# Mutating a nanobody against a bacterial cupin barrel protein

Target, a bacterial Cupin 2 conserved barrel domain-containing protein: MEENYQPPQQVEKGPGMTWRRHESGDFIDWHIAPRKQYLITLSGQVEIGLGDGTVFTLGAGDAMLAEDLTGQGHTTKAVGPEPRISVAIPVE

Starting nanobody: QVKLEESGGGSVQAGGSLRLSCAASGHGGVRYAEGWFRQVPGKEREGVARINLEDPEFWYADSVRDRFTISQDNAKNTVYLQMNSLKLEDTAIYYCTLFWEDEDDDDEVYTVWGQGTQVTVSS

The predicted pose of the binder on its target:
């Protein structure tokens, strides 16, 4: 019996995603994530500040899994010469 | 336009108690957590206590665990911080903070800060 591959099917749907734009210098002070979600930077750069004083930078192609649903949280600052374009994808 | 109204700060001797209140008003998004930060001048703001508003979970900084209790009155949109067994190192400006998500702006998150209330603990 020949297995018949179906025509291309609709891509499996996720929980949705939001597109975000932050101008360079935009700053979000200490905050916690509203839900577990991937934050993917498409262009531009962002600095993430942590409670222990660590600061790291994410650029195009970098992904962060935001899991700090409580606690100190983190800070977020768009940096560099270009706006940060990013997507947020909730994890189910 | 969410606004926070803080009250309950002041001076107290070590070992004493204070209760801070934070009433939220206004509209503009979905509130998902509220809590308190504190700041000693010249230092970074330190998280003190947090409550997640929809599915209440509590968090406390190690320095205040078992001495401070955060609670909420949903009918009044008010969160309380009961501070017991206060120590000299608890002296700081205490900021009520509200974390909210703006549904109309692509689920952007924002932190709303109160004006701060001084807590002074003396020996």

The target site comprised strand residues T18–R20, H22, I28 and R84, and loop residues D29–R35 and L69–Q72. Numbering is sequential along each chain, not an antibody scheme. All structures and binding outcomes were predicted computationally, not measured.

Each candidate was compared with the parent sequence, the best design up to that point. Residues belong to the binder unless assigned to the target.

## 1. Y32->D/E108->Y

Y32->D/E108->Y was classified as strongly affinity-reducing in the prediction. In the parent, Y32 (CDR1) packed on target I32 and P34 and hydrogen-bonded to the I32 backbone, while E108 (CDR3) engaged target R20 and H22. The candidate had no reliable pose, possibly because aspartate covers nonpolar surface poorly.

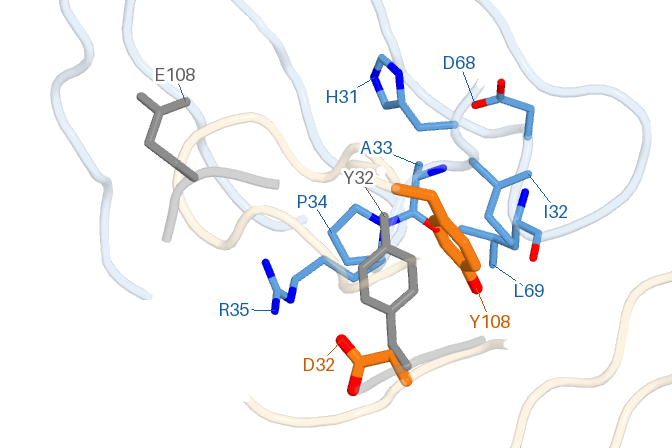
Y32->D/E108->Y overlaid on the parent pose near target I32, P34 and R35, with old side chains gray, new ones orange and target residues blue. Throughout, dashed lines are the polar contacts of just the one model drawn; the text counts only contacts that most of the models share.

## 2. Y32->W/D106->S/E108->Q

The Y32->W/D106->S/E108->Q variant reduced predicted binding. Tryptophan enlarged the ring at 32, and glutamine removed a charge beside target R20. D106 (CDR3) had only grazed target T18–R20. The pose was uncertain, leaving the cause unresolved.

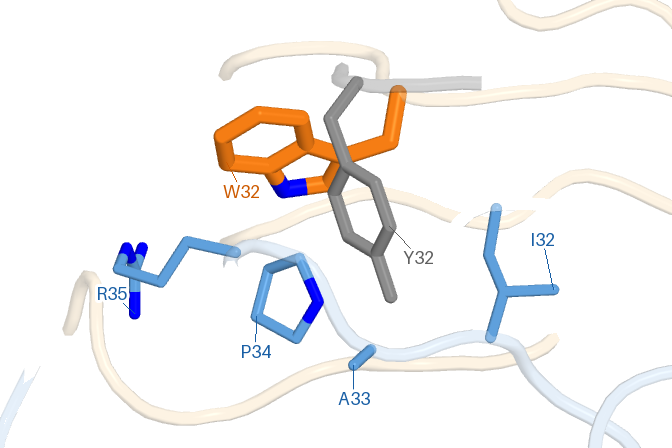
Y32->W near target I32, A33, P34 and R35.

## 3. W59->S/E101->D/D106->L

W59->S/E101->D/D106->L left the modelled hold much looser, without a dependable pose. W59 (CDR2) had rested on target T70 and G71, and E101 (CDR3) had formed a salt bridge with target R35. The shorter replacements may have reached neither site.

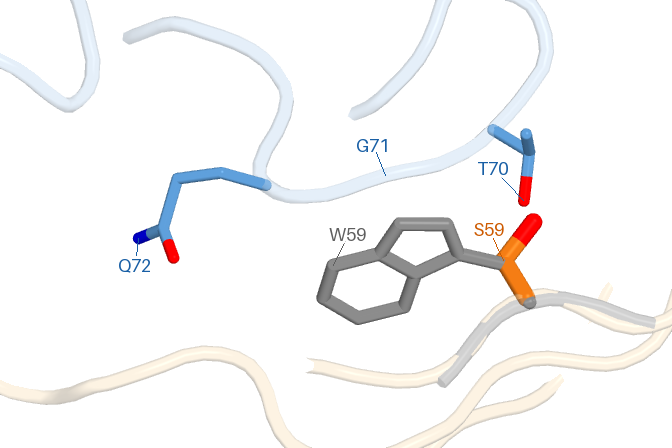
W59->S overlaid on the parent pose near target T70, G71 and Q72.

## 4. A33->W/E108->H/V109->T

Judged against the parent sequence, the predicted hold of A33->W/E108->H/V109->T was far looser. A33 (CDR1) had touched target I32, and V109 (CDR3) target H31 and P34. No pose was trustworthy, but tryptophan may have crowded the site, and E108's charge was again removed.

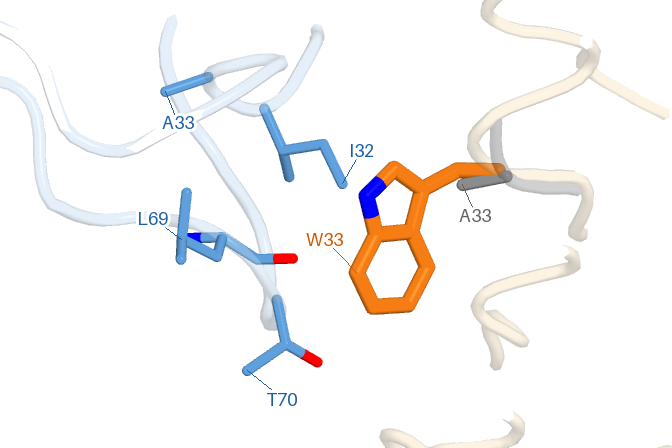
A33->W near target I32, L69 and T70.

## 5. N52->I/W59->Q

Taking on N52->I/W59->Q brought a large predicted loss of binding, and the placement was uncertain. N52 (CDR2) had hydrogen-bonded to the target L69 backbone, which an isoleucine side chain cannot do. Glutamine lacked the broad face of W59.

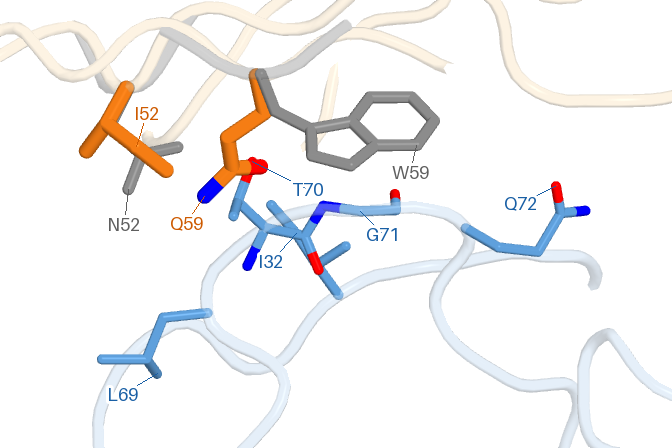
N52->I/W59->Q overlaid on the parent pose near target L69–Q72.

## 6. R50->I/T111->N

R50->I/T111->N was classified as roughly affinity-neutral in the model. R50 (CDR2) had packed on target I32 and bonded to the target G71 backbone; isoleucine hardly reached either. N111 (CDR3) kept threonine's bond to the target W30 backbone and added contact with target D29, perhaps compensating. The parent was retained.

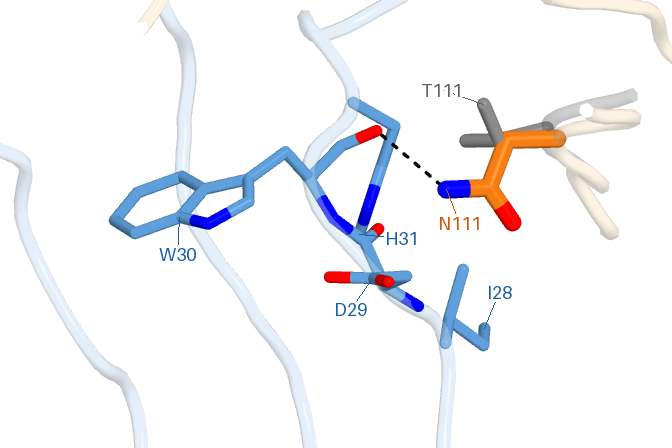
T111->N near target D29, W30 and H31.

## 7. A33->Q/F99->W/D107->Y

A33->Q/F99->W/D107->Y reduced predicted binding and gave no reliable pose. All the replacements added bulk. Crowding was plausible where A33 and F99 (CDR3) met target I32, whereas D107 (CDR3) had only brushed target T18 and R20.

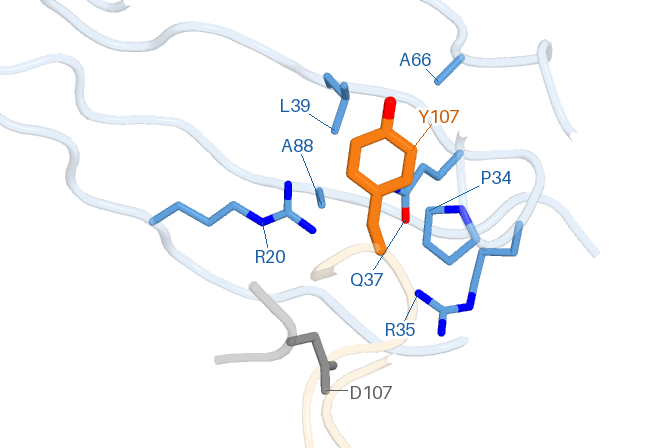
D107->Y overlaid on the parent pose near target R20, P34 and R35.

## 8. N52->R/Y110->R

N52->R/Y110->R left the predicted hold tighter, and the candidate became the parent sequence. R52 kept the bond to the target L69 backbone, packed on that residue, and reached the backbone of target A33 and P34. Arginine's length and hydrogen-bond donors suit such bridging between loops. Position 110 (CDR3) made no steady contact before or after, so R52 was the likelier contributor, though it was not tested alone. Framework R45 lost its links to target D29 and Q72.

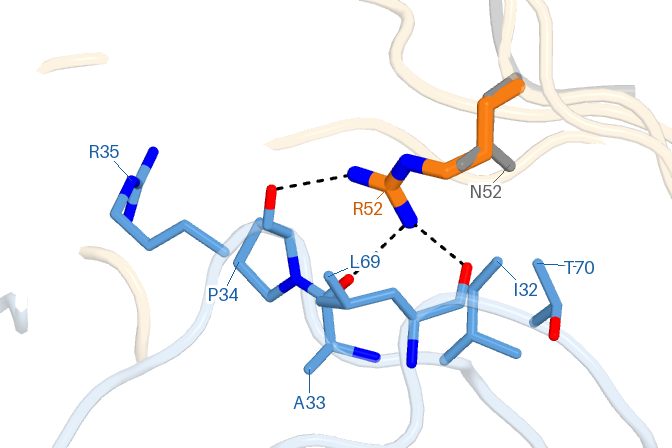
N52->R near target A33, P34 and L69.

## 9. Y32->I/W59->R

Judged against the new parent, the modelled hold of Y32->I/W59->R was much looser. The mutations removed aromatic rings lying on target P34 and G71, residues that suit flat partners. No dependable pose emerged.

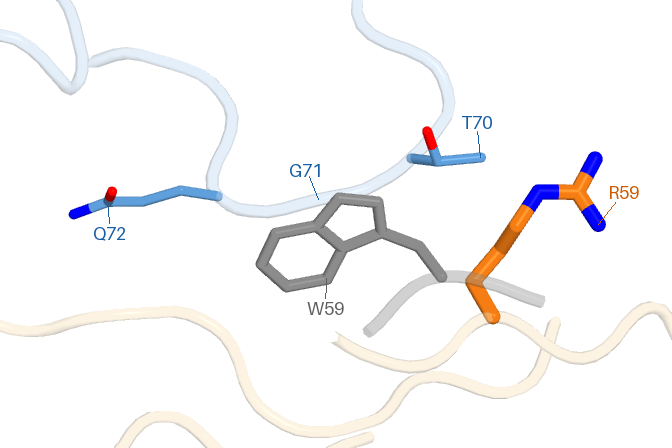
W59->R near target T70, G71 and Q72.

## 10. Y32->R/R50->K

Adopting Y32->R/R50->K produced a large computed loss of binding, with an uncertain pose. Lysine kept R50's charge but might have missed its bond to the target G71 backbone. Since candidate 6 had tolerated losing R50, the removal of Y32 from target P34 was the stronger suspect.

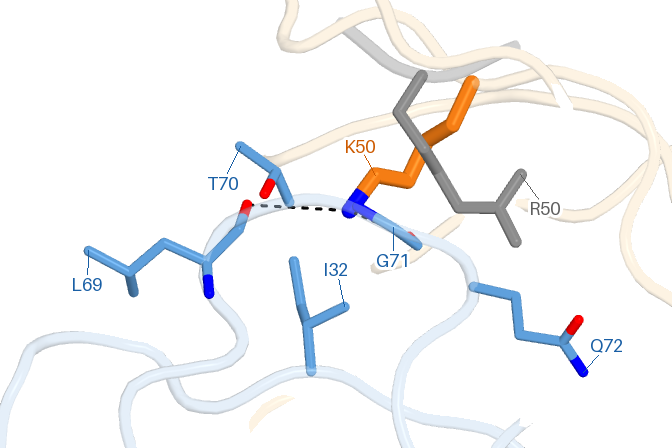
R50->K near target I32, G71 and Q72.

## 11. W59->Y/D105->Y/V109->L

W59->Y/D105->Y/V109->L was predicted to be strongly affinity-reducing. Tyrosine offered a smaller ring for target G71. In this parent, D105 (CDR3) had no steady contact and V109 only skimmed target I28. Without a reliable pose, the effects could not be separated.

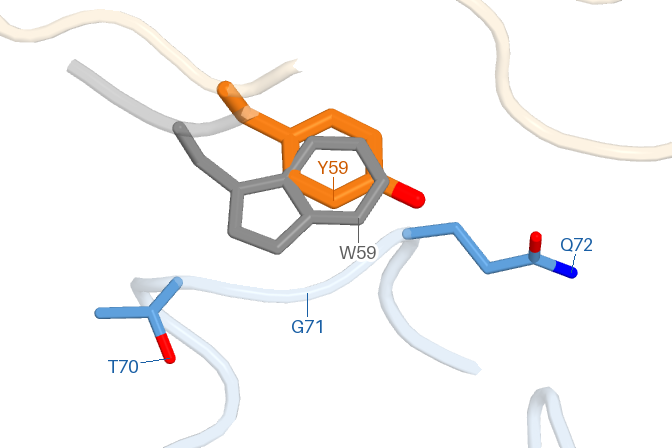
W59->Y near target T70, G71 and Q72.

## 12. F99->L/D106->S

F99->L/D106->S greatly improved predicted binding and was carried forward. L99 packed on target H31 and I32 as phenylalanine had, while S106 came into light contact with target T18 and R20. R50 gained a bond to the target W30 backbone, and E108 packed on target H22. The smaller leucine may have let the surfaces settle closer.

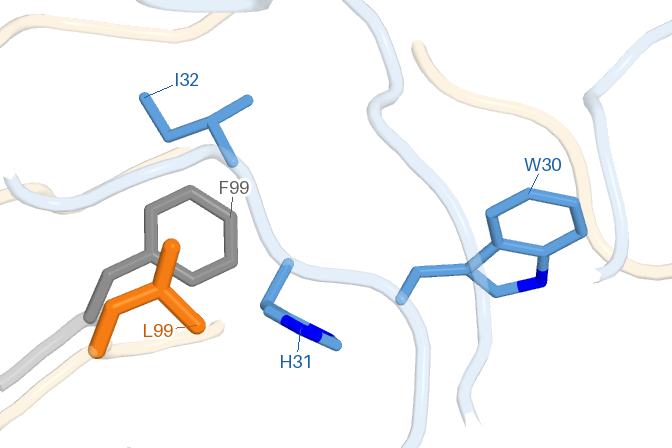
F99->L near target W30, H31 and I32.

## 13. D55->S/D105->Q

D55->S/D105->Q left the predicted hold about as it was, and the parent was kept. Position 55 (CDR2) stayed off the target, and Q105 lost aspartate's faint contact with target T18. E108 disengaged from target H22 at little apparent cost.

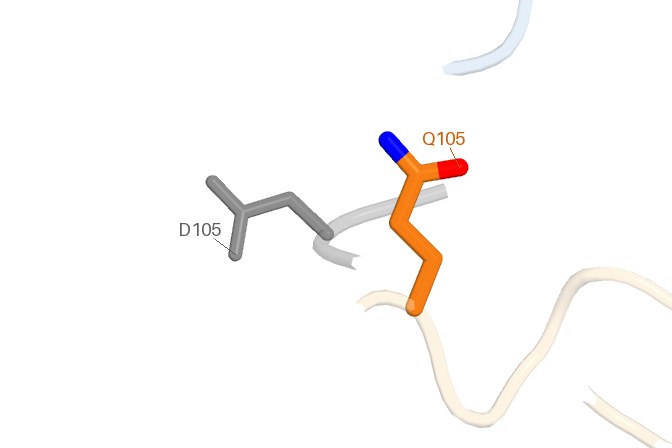
D105->Q, with no target residue close enough to draw.

## 14. L99->F/S106->Y

Judged against the parent sequence, the computed hold of L99->F/S106->Y was far looser. F99 still packed on target H31 and I32, but R50 lost its contacts with target W30 and I32. Y106 made no steady contact. This fitted a preference for leucine at 99, although position 106 had again changed alongside it.

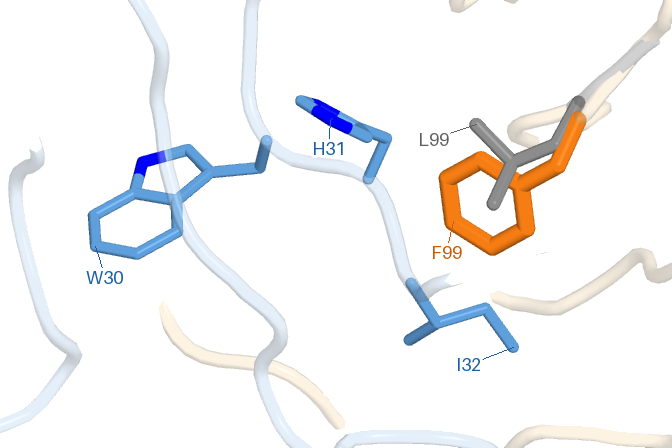
L99->F near target W30, H31 and I32.

## 15. F58->T/D105->Q/V109->P

Taking on F58->T/D105->Q/V109->P improved predicted binding, giving a new parent. Position 58 (CDR2) remained off the target. P109 preserved valine's packing on target H31 and P34, while Q105 now made a backbone hydrogen bond with target R20 and packed on target R35. D107 gained a bond to target H22; E108 lost its own but formed a salt bridge with target R20 and packed on target I28. Q105 had made no steady contact in candidate 13, so proline may have helped by reshaping CDR3.

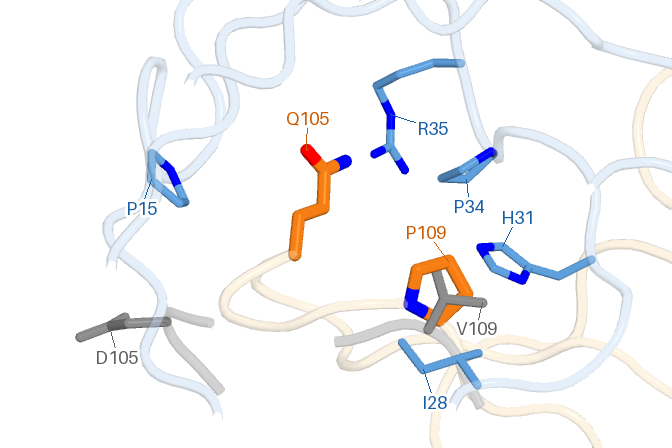
D105->Q/V109->P near target I28, H31, P34 and R35.

## 16. R52->W/D107->K

R52->W/D107->K was classified as strongly affinity-reducing in the prediction. W52 packed on target I32 and P34 and kept the bond to target L69, but lost arginine's bonds to the target A33 and P34 backbone. K107 traded hydrogen bonds with target R20 and H22 for packing on H22 and a salt bridge with target D26. Y32 also left target I32. The new contacts apparently did not offset these losses.

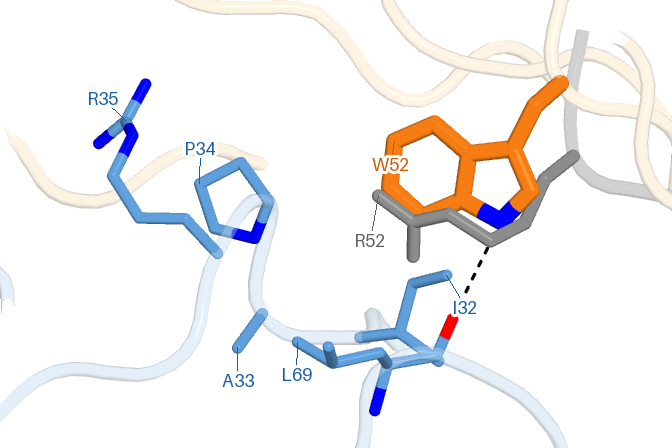
R52->W near target I32, A33, P34 and L69.

## Final design and target preferences

Candidate 15 was the best design, with a confidently modelled interface and much stronger predicted binding than the start. It carried N52->R/F58->T/F99->L/D105->Q/D106->S/V109->P/Y110->R.

Final sequence: QVKLEESGGGSVQAGGSLRLSCAASGHGGVRYAEGWFRQVPGKEREGVARIRLEDPETWYADSVRDRFTISQDNAKNTVYLQMNSLKLEDTAIYYCTLLWEDEDQSDEPRTVWGQGTQVTVSS

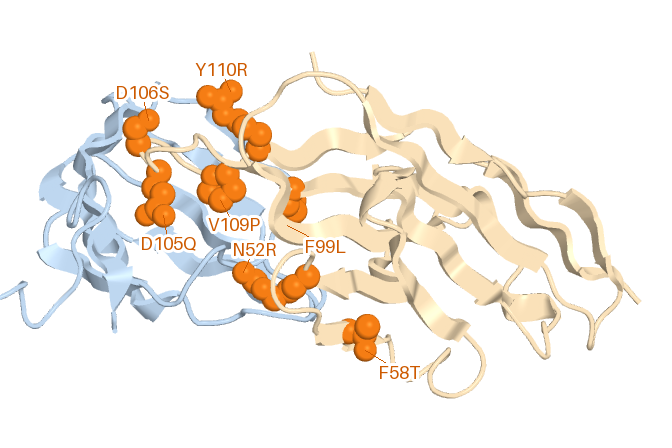
The final complex, with the target pale blue, the binder pale orange and the mutated side chains as orange spheres.

The predictions favored nonpolar cover for target H31, I32 and P34, supplied by Y32, L99 and P109, and a broad ring at W59 against target G71 and Q72. Exposed backbone in the target loops suited long hydrogen-bond donors, particularly R52, with R50 contributing but replaceable in one pairing. Acidic CDR3 residues complemented the rest: E101 met target R35, E108 met target R20 and R84, and D107 met target H22. T111 and framework F37 and W113 held target D29 and W30.

The predictions disfavored replacing Y32 or W59, enlarging A33, placing aromatics at 99, 106 or 107, removing the charge of E108, and exchanging R52 for a hydrophobic residue. Because mutations were always combined, these preferences remain inferences about individual positions.